# Mutating a minibinder against a RimJ/RimL family N-acetyltransferase

The target is a RimJ/RimL family protein N-acetyltransferase from Bradyrhizobium.

Target sequence: MSEDFVSQDKKGRTITFDVDDRGVLAYHQKKKIGEFTLRVIDDDLLGTAVHADVIDLDNKFHNAGIGNEMVRLAFQHHGQKIVPPATFYPESANRNTMTPEGFRLMAAGQKHGWVTEFPDKEVPDKEYDED

Starting binder sequence: PSVEELVEMFKGMSAEEVMDAIAKRKISPKTALKVIEELGKLRKPSREELRTFLDRFNEIYKDSENARLQFRNVIIGLRNQ

All structures and changes in binding described here come from computation, not from measurement.

## Around the target's acidic tail

Q: In the starting binder, our first template, Lys26 grazes target Tyr128, Lys30 forms a salt bridge with target Glu122 and lies against Val123 and Asp125, and Arg79 pairs with target Asp43. Is predicted binding enhanced by the K26Y/K30Y/R79K variant?

A: No, it is greatly diminished, and no reliable bound arrangement emerges. Tyrosine cannot replace the charge that paired with target Glu122, a plausible cause, though any of the mutations may contribute.

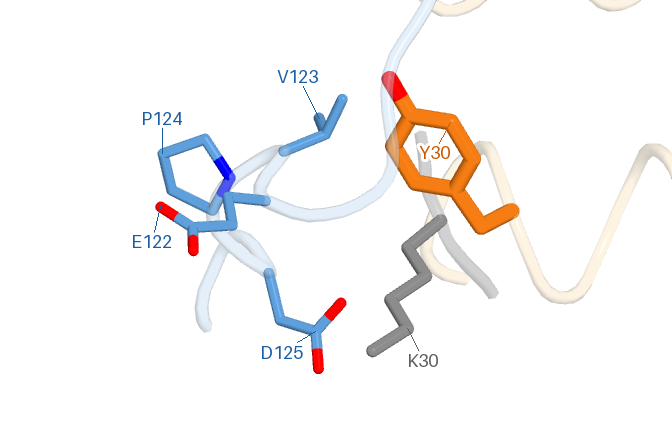
K30Y beside target Glu122, Val123, Pro124 and Asp125, with the old side chain gray, the new one orange and target residues blue. Each close-up shows one of several predicted models, with close polar atoms joined by dashes; the description keeps to bonds found in a majority of the models.

Q: Binder Lys26 only brushes target Tyr128, and its loop neighbor Ile27 has no lasting contact. What does K26L/I27L do to the modelled strength of the complex?

A: It weakens it, and the binder's placement becomes uncertain. These sparse contacts explain little, although losing a positive charge near the acidic tail may matter.

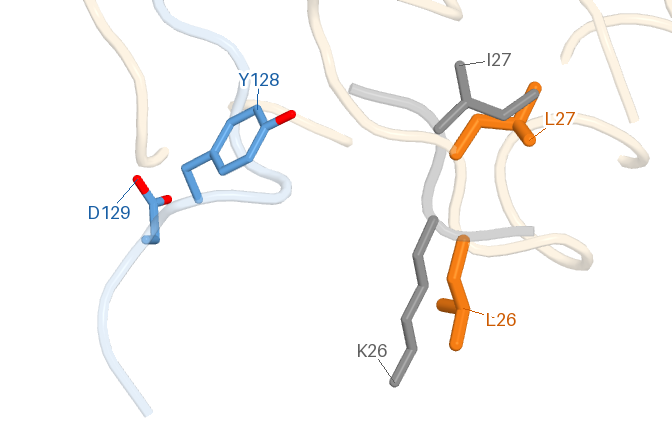
K26L/I27L near target Tyr128 and Asp129.

## The target's Leu45–Leu46 loop and Val123 patch

Q: Binder Leu54, in helix 4, rests on target Leu45 and Leu46, while Ser64, in a binder loop, just reaches target Pro124. Does L54I/S64I confer improved recognition of the target?

A: Yes, predicted recognition improves, and this variant becomes the template. Ile54 keeps both leucine contacts, Ile64 settles against target Pro124, and binder Arg79 gains a salt bridge to target Asp44. Covering the proline ring with a nonpolar side chain may help, but neither mutation is tested alone.

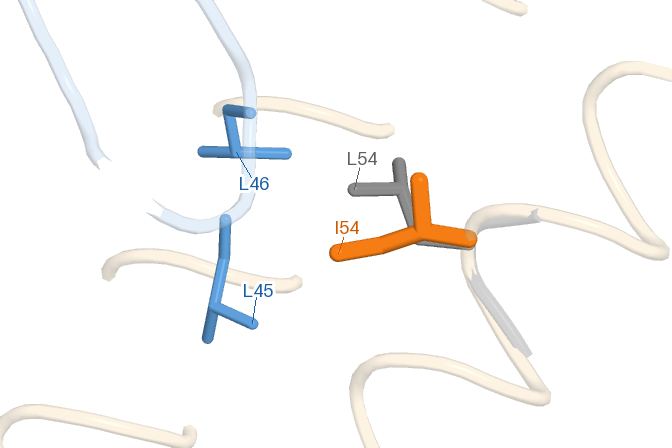
L54I beside target Leu45 and Leu46.

Q: Binder Tyr61 and Asn73 make no persistent contact, whereas Arg79, in helix 5, forms salt bridges with target Asp43 and Asp44. Is binding enhanced by the Y61F/N73D/R79Q variant?

A: Yes, it is predicted to be enhanced, and all three mutations enter the template. Phe61 and Asp73 still lack stable contacts, and Gln79 only skims target Asp43 and Leu45. However, binder Arg72 gains a hydrogen bond to the target's Ile41 backbone and contact with Ala49, so the benefit may be indirect.

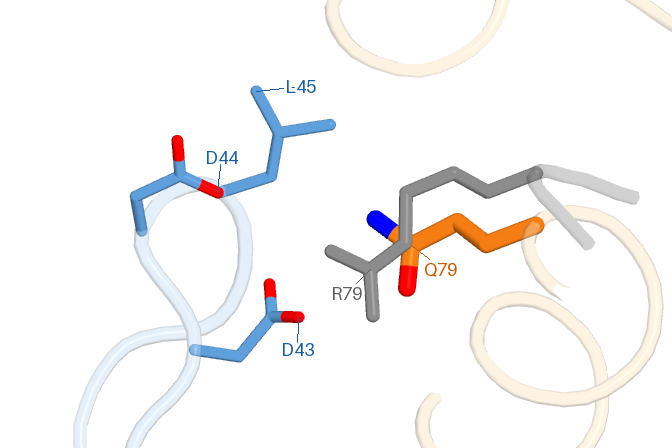
R79Q beside target Asp43, Asp44 and Leu45.

Q: Binder Gln70, in helix 5, hydrogen-bonds to the target backbone at Pro119 and Lys121 and touches Val123; binder Gln79 skims target Asp43 and Leu45. What does Q70D/Q79W do to the strength of the complex?

A: It sharply weakens the modelled complex, leaving no trustworthy pose. Aspartate is shorter than glutamine and cannot donate hydrogen bonds to backbone carbonyls, a likely cost, though the bulky tryptophan could also interfere.

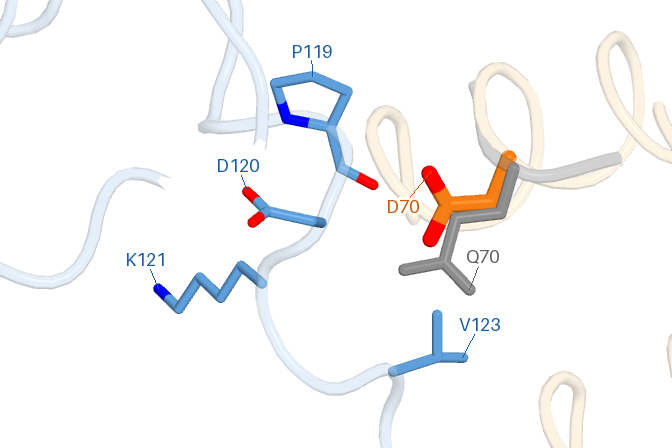
Q70D laid onto the template's pose, with target Pro119, Asp120, Lys121 and Val123.

Q: Binder Leu33, in helix 3, sits against target Val123. Does L33Q confer improved recognition?

A: No, predicted recognition worsens greatly. Gln33 loses that contact, and hydrogen bonds disappear from binder Ser28 to target Asp125 and from binder Arg72 to target Ile41 and Gly47. A polar amide suits valine poorly, and this hydrophobic contact apparently steadies other parts of the interface.

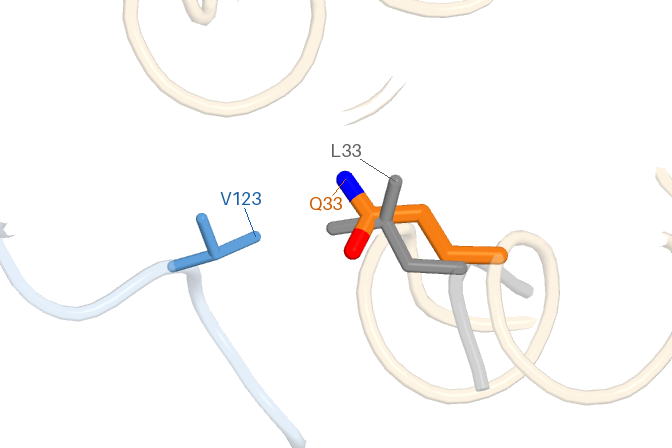
L33Q beside target Val123.

Q: Binder Arg51 lies against target Leu45, and binder Leu69 lightly touches target Val83, Thr116, Glu117 and Pro119. Is binding enhanced by the R51F/L69R variant?

A: No, expected binding is much diminished, and the binder cannot be placed with confidence. A long, charged arginine may fit badly at position 69, but its effect cannot be separated from that of Phe51.

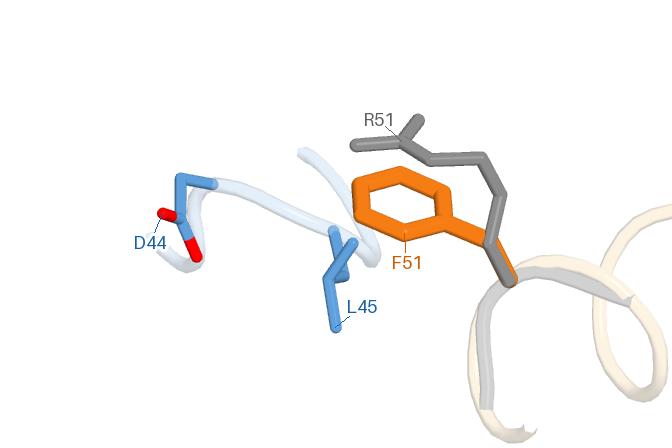
R51F overlaid on the template's pose, with target Asp44 and Leu45.

Q: Binder Arg72 hydrogen-bonds to the target backbone at Ile41, Leu46 and Gly47 and rests against Leu46 and Ala49. Binder Ile75 also meets target Leu46, while binder Lys26 grazes target Glu127 and Tyr128. What does K26I/R72K/I75Q do to the strength of the complex?

A: It is predicted to weaken it severely, with no dependable pose. Lysine probably cannot reproduce arginine's spread of hydrogen bonds, and glutamine offers a poorer surface for leucine. Each mutation's share is unresolved.

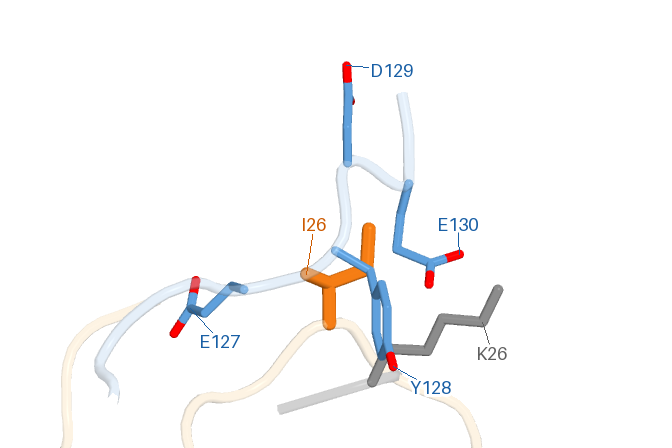
K26I laid onto the template's pose, with target Glu127, Tyr128, Asp129 and Glu130.

## Along the target from Thr116 to Glu127

Q: Binder Lys30 pairs with target Glu122, contacts Val123 and Asp125, and bonds backbone to backbone with Pro124. Binder Ile54 covers target Leu45 and Leu46. Does K30A/I54M confer improved recognition?

A: No, computed recognition is far worse. Ala30 loses the salt bridge but keeps the other contacts, and Met54 still meets both leucines. Binder Arg72 lets go of target Ile41, Gly47 and Ala49. The missing charge, a loop disturbed by methionine, or both could be responsible.

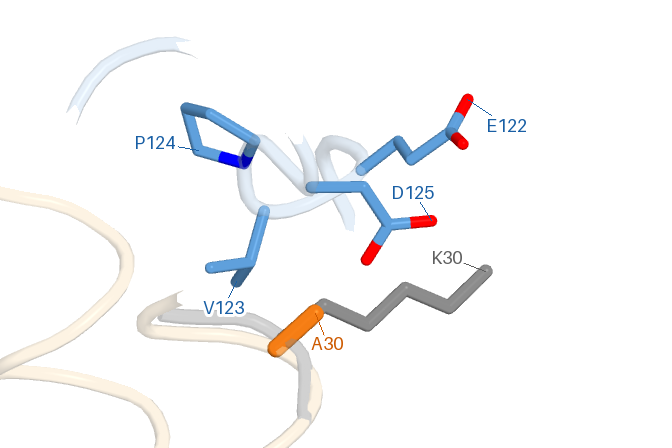
K30A beside target Glu122, Val123, Pro124 and Asp125.

Q: Binder Pro29 rests on target Val123 and Pro124. Binder Glu65 pairs with target Lys81, touches Thr116 and Glu117, and bonds to the latter's backbone. Binder Asn66 bonds to the target backbone at Lys121 and Glu122. Is binding enhanced by the P29I/E65R/N66D variant?

A: No, predicted binding falls steeply, and no convincing complex forms. Repulsion is plausible: Arg65 would face target Lys81, and Asp66 would sit near target glutamates. Replacing the rigid proline may add to the cost.

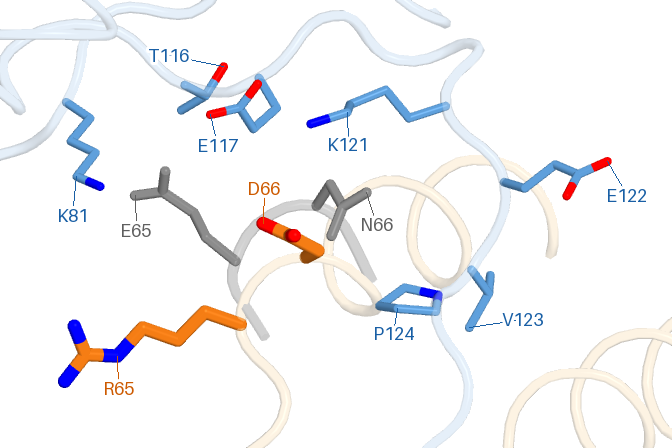
E65R/N66D with target Lys81, Thr116, Glu117 and Lys121 through Pro124.

Q: Binder Thr31, in helix 3, hydrogen-bonds to target Glu127. What does T31Y do to the modelled strength of the complex?

A: Nothing notable, so the template keeps threonine. Tyr31 merely brushes target Asp125, and both the Glu127 bond and binder Ser28's bond to Asp125 vanish. These bonds to the tail seem to contribute little.

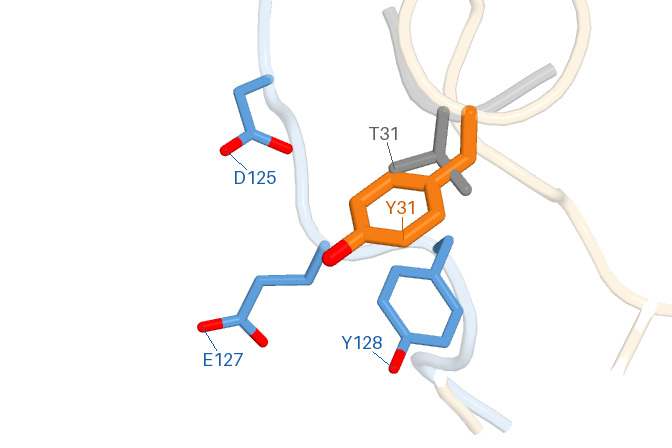
T31Y near target Asp125, Glu127 and Tyr128.

Q: Binder Asn66, early in helix 5, hydrogen-bonds to the backbone of target Lys121 and Glu122. Does N66V confer improved recognition?

A: Yes, predicted recognition improves, and Val66 joins the template. It nestles against target Lys121 and Val123, while its backbone bonds to target Glu117. A compact nonpolar group against valine and lysine's carbon chain appears to outweigh the lost polar bonds.

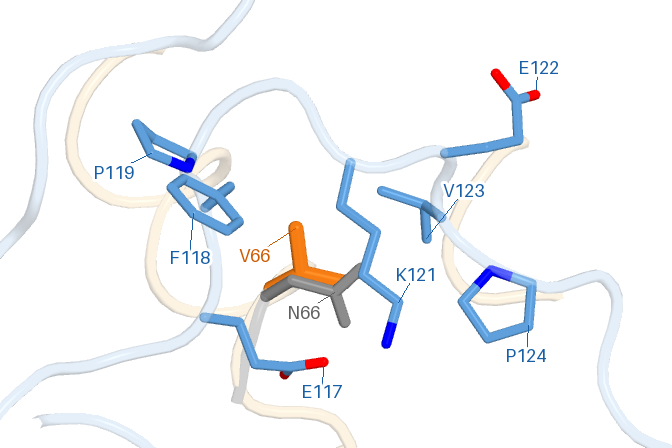
N66V among target Glu117, Phe118, Pro119 and Lys121 through Pro124.

## Binder helix 5 and its surroundings

Q: Binder Arg51 contacts target Leu45, binder Glu65 engages target Lys81, Thr116 and Glu117, and binder Ile76 rests on target Leu46. Is binding enhanced by the R51A/E65A/I76T variant?

A: No, it is greatly diminished in the prediction. Ala65 has no lasting contact, Ala51 and Thr76 scarcely reach the leucines, and binder Val66 and Arg72 lose hydrogen bonds. Shortening these side chains probably loosens both sides of the interface at once.

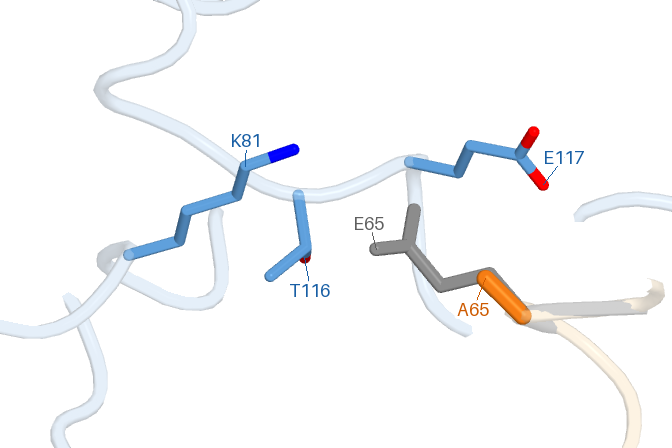
E65A beside target Lys81, Thr116 and Glu117.

Q: Binder Leu69 now lies against target Thr116. What does L69H do to the strength of the complex?

A: It weakens the computed complex substantially. His69 still meets Thr116, so the contacts do not explain the drop. With target Val83 and Pro119 nearby, the site may prefer an aliphatic side chain to a polar ring.

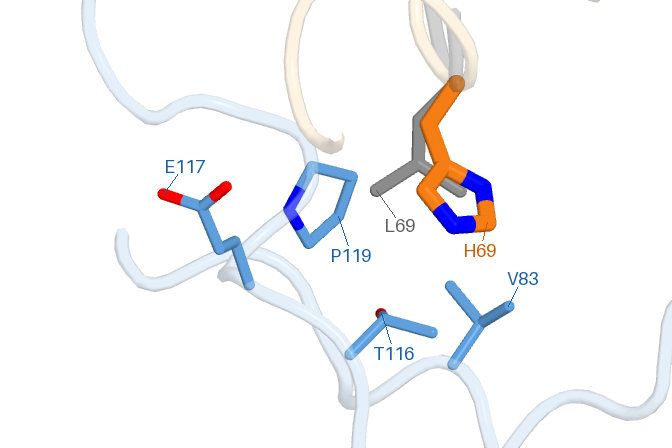
L69H among target Val83, Thr116, Glu117 and Pro119.

Q: Binder Ile27 has no regular partner, while binder Ile76 covers target Leu46. Does I27R/I76E confer improved recognition?

A: No, predicted recognition worsens sharply, even though Arg27 forms salt bridges with target Glu127 and Glu130. Glu76 hardly reaches target Leu46, and binder Val66 and Arg72 again lose hydrogen bonds. New charge pairs on the tail apparently cannot offset placing a carboxylate at a hydrophobic contact.

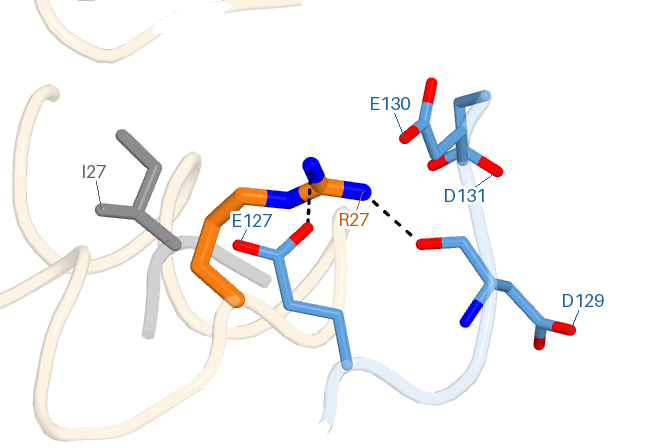
I27R near target Glu127, Asp129, Glu130 and Asp131.

Q: Binder Leu69 meets target Thr116, and binder Gln70 bonds to the target backbone at Pro119 and Lys121 while touching Val123. Is binding enhanced by the L69H/Q70F variant?

A: No, expected binding is greatly diminished, with no well-defined pose. Phenylalanine cannot make glutamine's hydrogen bonds, but L69H is already costly alone, so the effect of Q70F remains uncertain.

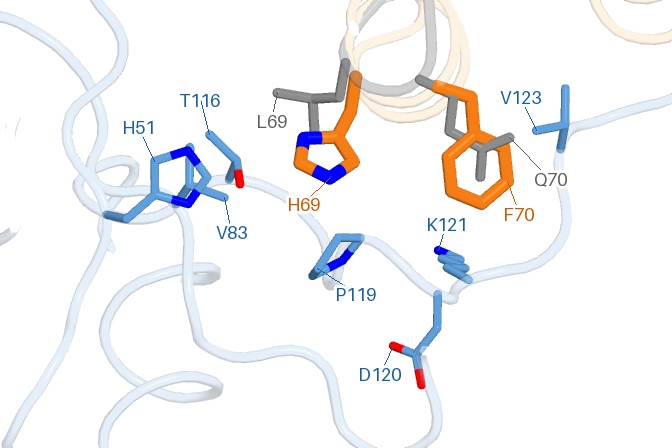
L69H/Q70F laid onto the template's pose, with target His51, Val83, Thr116, Pro119 through Lys121, and Val123.

Q: Binder Leu50 lies against target Leu45, and binder Glu65 pairs with target Lys81 while contacting Thr116 and Glu117. What does L50K/E65Y do to the strength of the complex?

A: It is predicted to weaken it greatly. Lys50 still reaches target Leu45, but Tyr65 retains only the Thr116 contact. Losing glutamate's salt bridge and its bond to the target backbone is a likely cause, consistent with the other variants at position 65, though none isolates it.

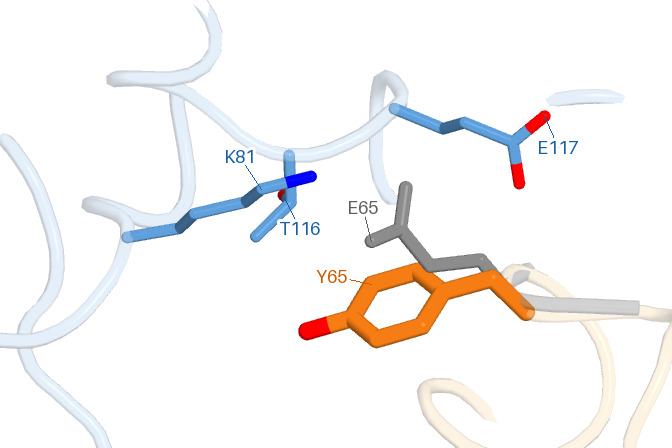
E65Y beside target Lys81, Thr116 and Glu117.

Q: Binder Ile54 covers target Leu45 and Leu46, binder Ile60 has no stable contact, and binder Leu69 meets target Thr116. Does I54H/I60A/L69I confer improved recognition?

A: No; predicted recognition is about the same, and the template stands. Ile69 touches target Thr116 and Pro119. His54 keeps target Leu46, but Leu45 slips away from binder positions 47, 50 and 54. Gains and losses may cancel, or each may be small.

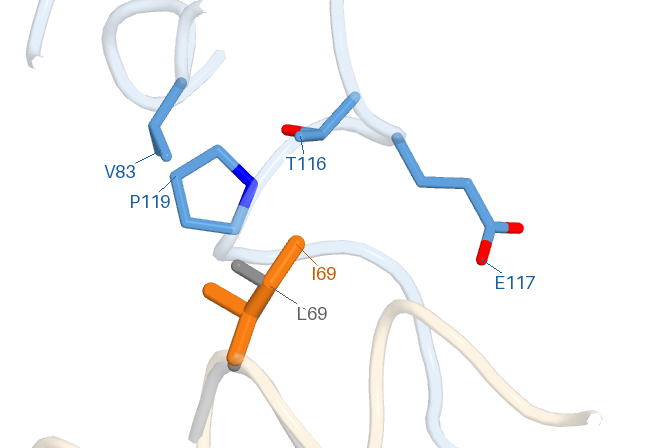
L69I among target Val83, Thr116, Glu117 and Pro119.

## The binder loop before helix 3

Q: Binder Ile27 makes no sustained contact with the target. Is binding enhanced by the I27Q variant?

A: No, computed binding is essentially unaltered, and the mutation is not kept. Gln27 only grazes target Tyr128, suggesting a peripheral position.

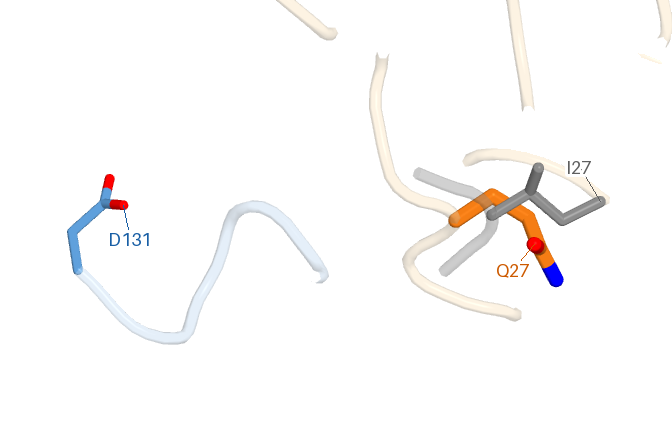
I27Q with target Asp131.

## The whole interface

The best design carries L54I/Y61F/S64I/N66V/N73D/R79Q. Its interface is modelled with confidence, and it is predicted to bind far better than the starting binder.

Final binder sequence: PSVEELVEMFKGMSAEEVMDAIAKRKISPKTALKVIEELGKLRKPSREELRTFIDRFNEIFKDIEVARLQFRDVIIGLQNQ

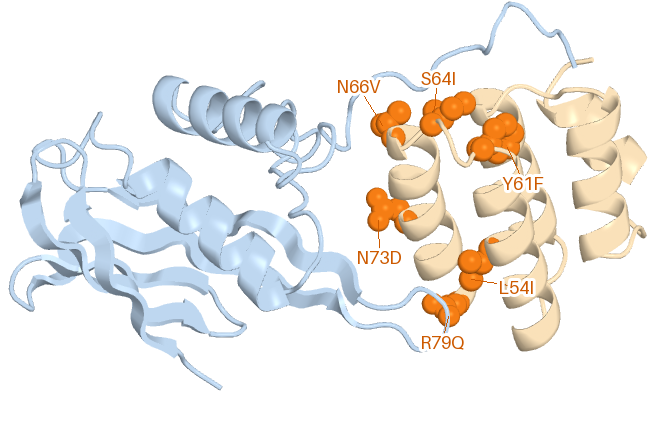
The final complex, with the target pale blue, the binder pale orange and side chains that differ from the start as orange spheres.

The predictions favor nonpolar cover for two patches on the target. Around target Val123 and Pro124, this comes from binder Pro29, Leu33, Ile64 and Val66, with single mutations supporting leucine at 33 and valine at 66. Target Leu45 and Leu46 are covered by binder Leu50, Ile54, Ile75 and Ile76, helped by Arg47 and Arg51, although histidine at 54 is tolerated in one combination. Beside target Thr116, binder position 69 appears to suit leucine or isoleucine.

The favored designs also keep specific polar partners: binder Lys30 for target Glu122, binder Glu65 for target Lys81, and the hydrogen-bond donors Gln70 and Arg72 for the target's backbone. The evidence for these comes from combined mutations and is less direct. Salt bridges from binder position 79 and the hydrogen bond from position 31 look dispensable.

The predictions argue against polar replacements at binder positions 33, 69 and 76, against removing the matched charges or the donors to the target backbone, and against trading hydrophobic contact for salt bridges at the far end of the target's tail.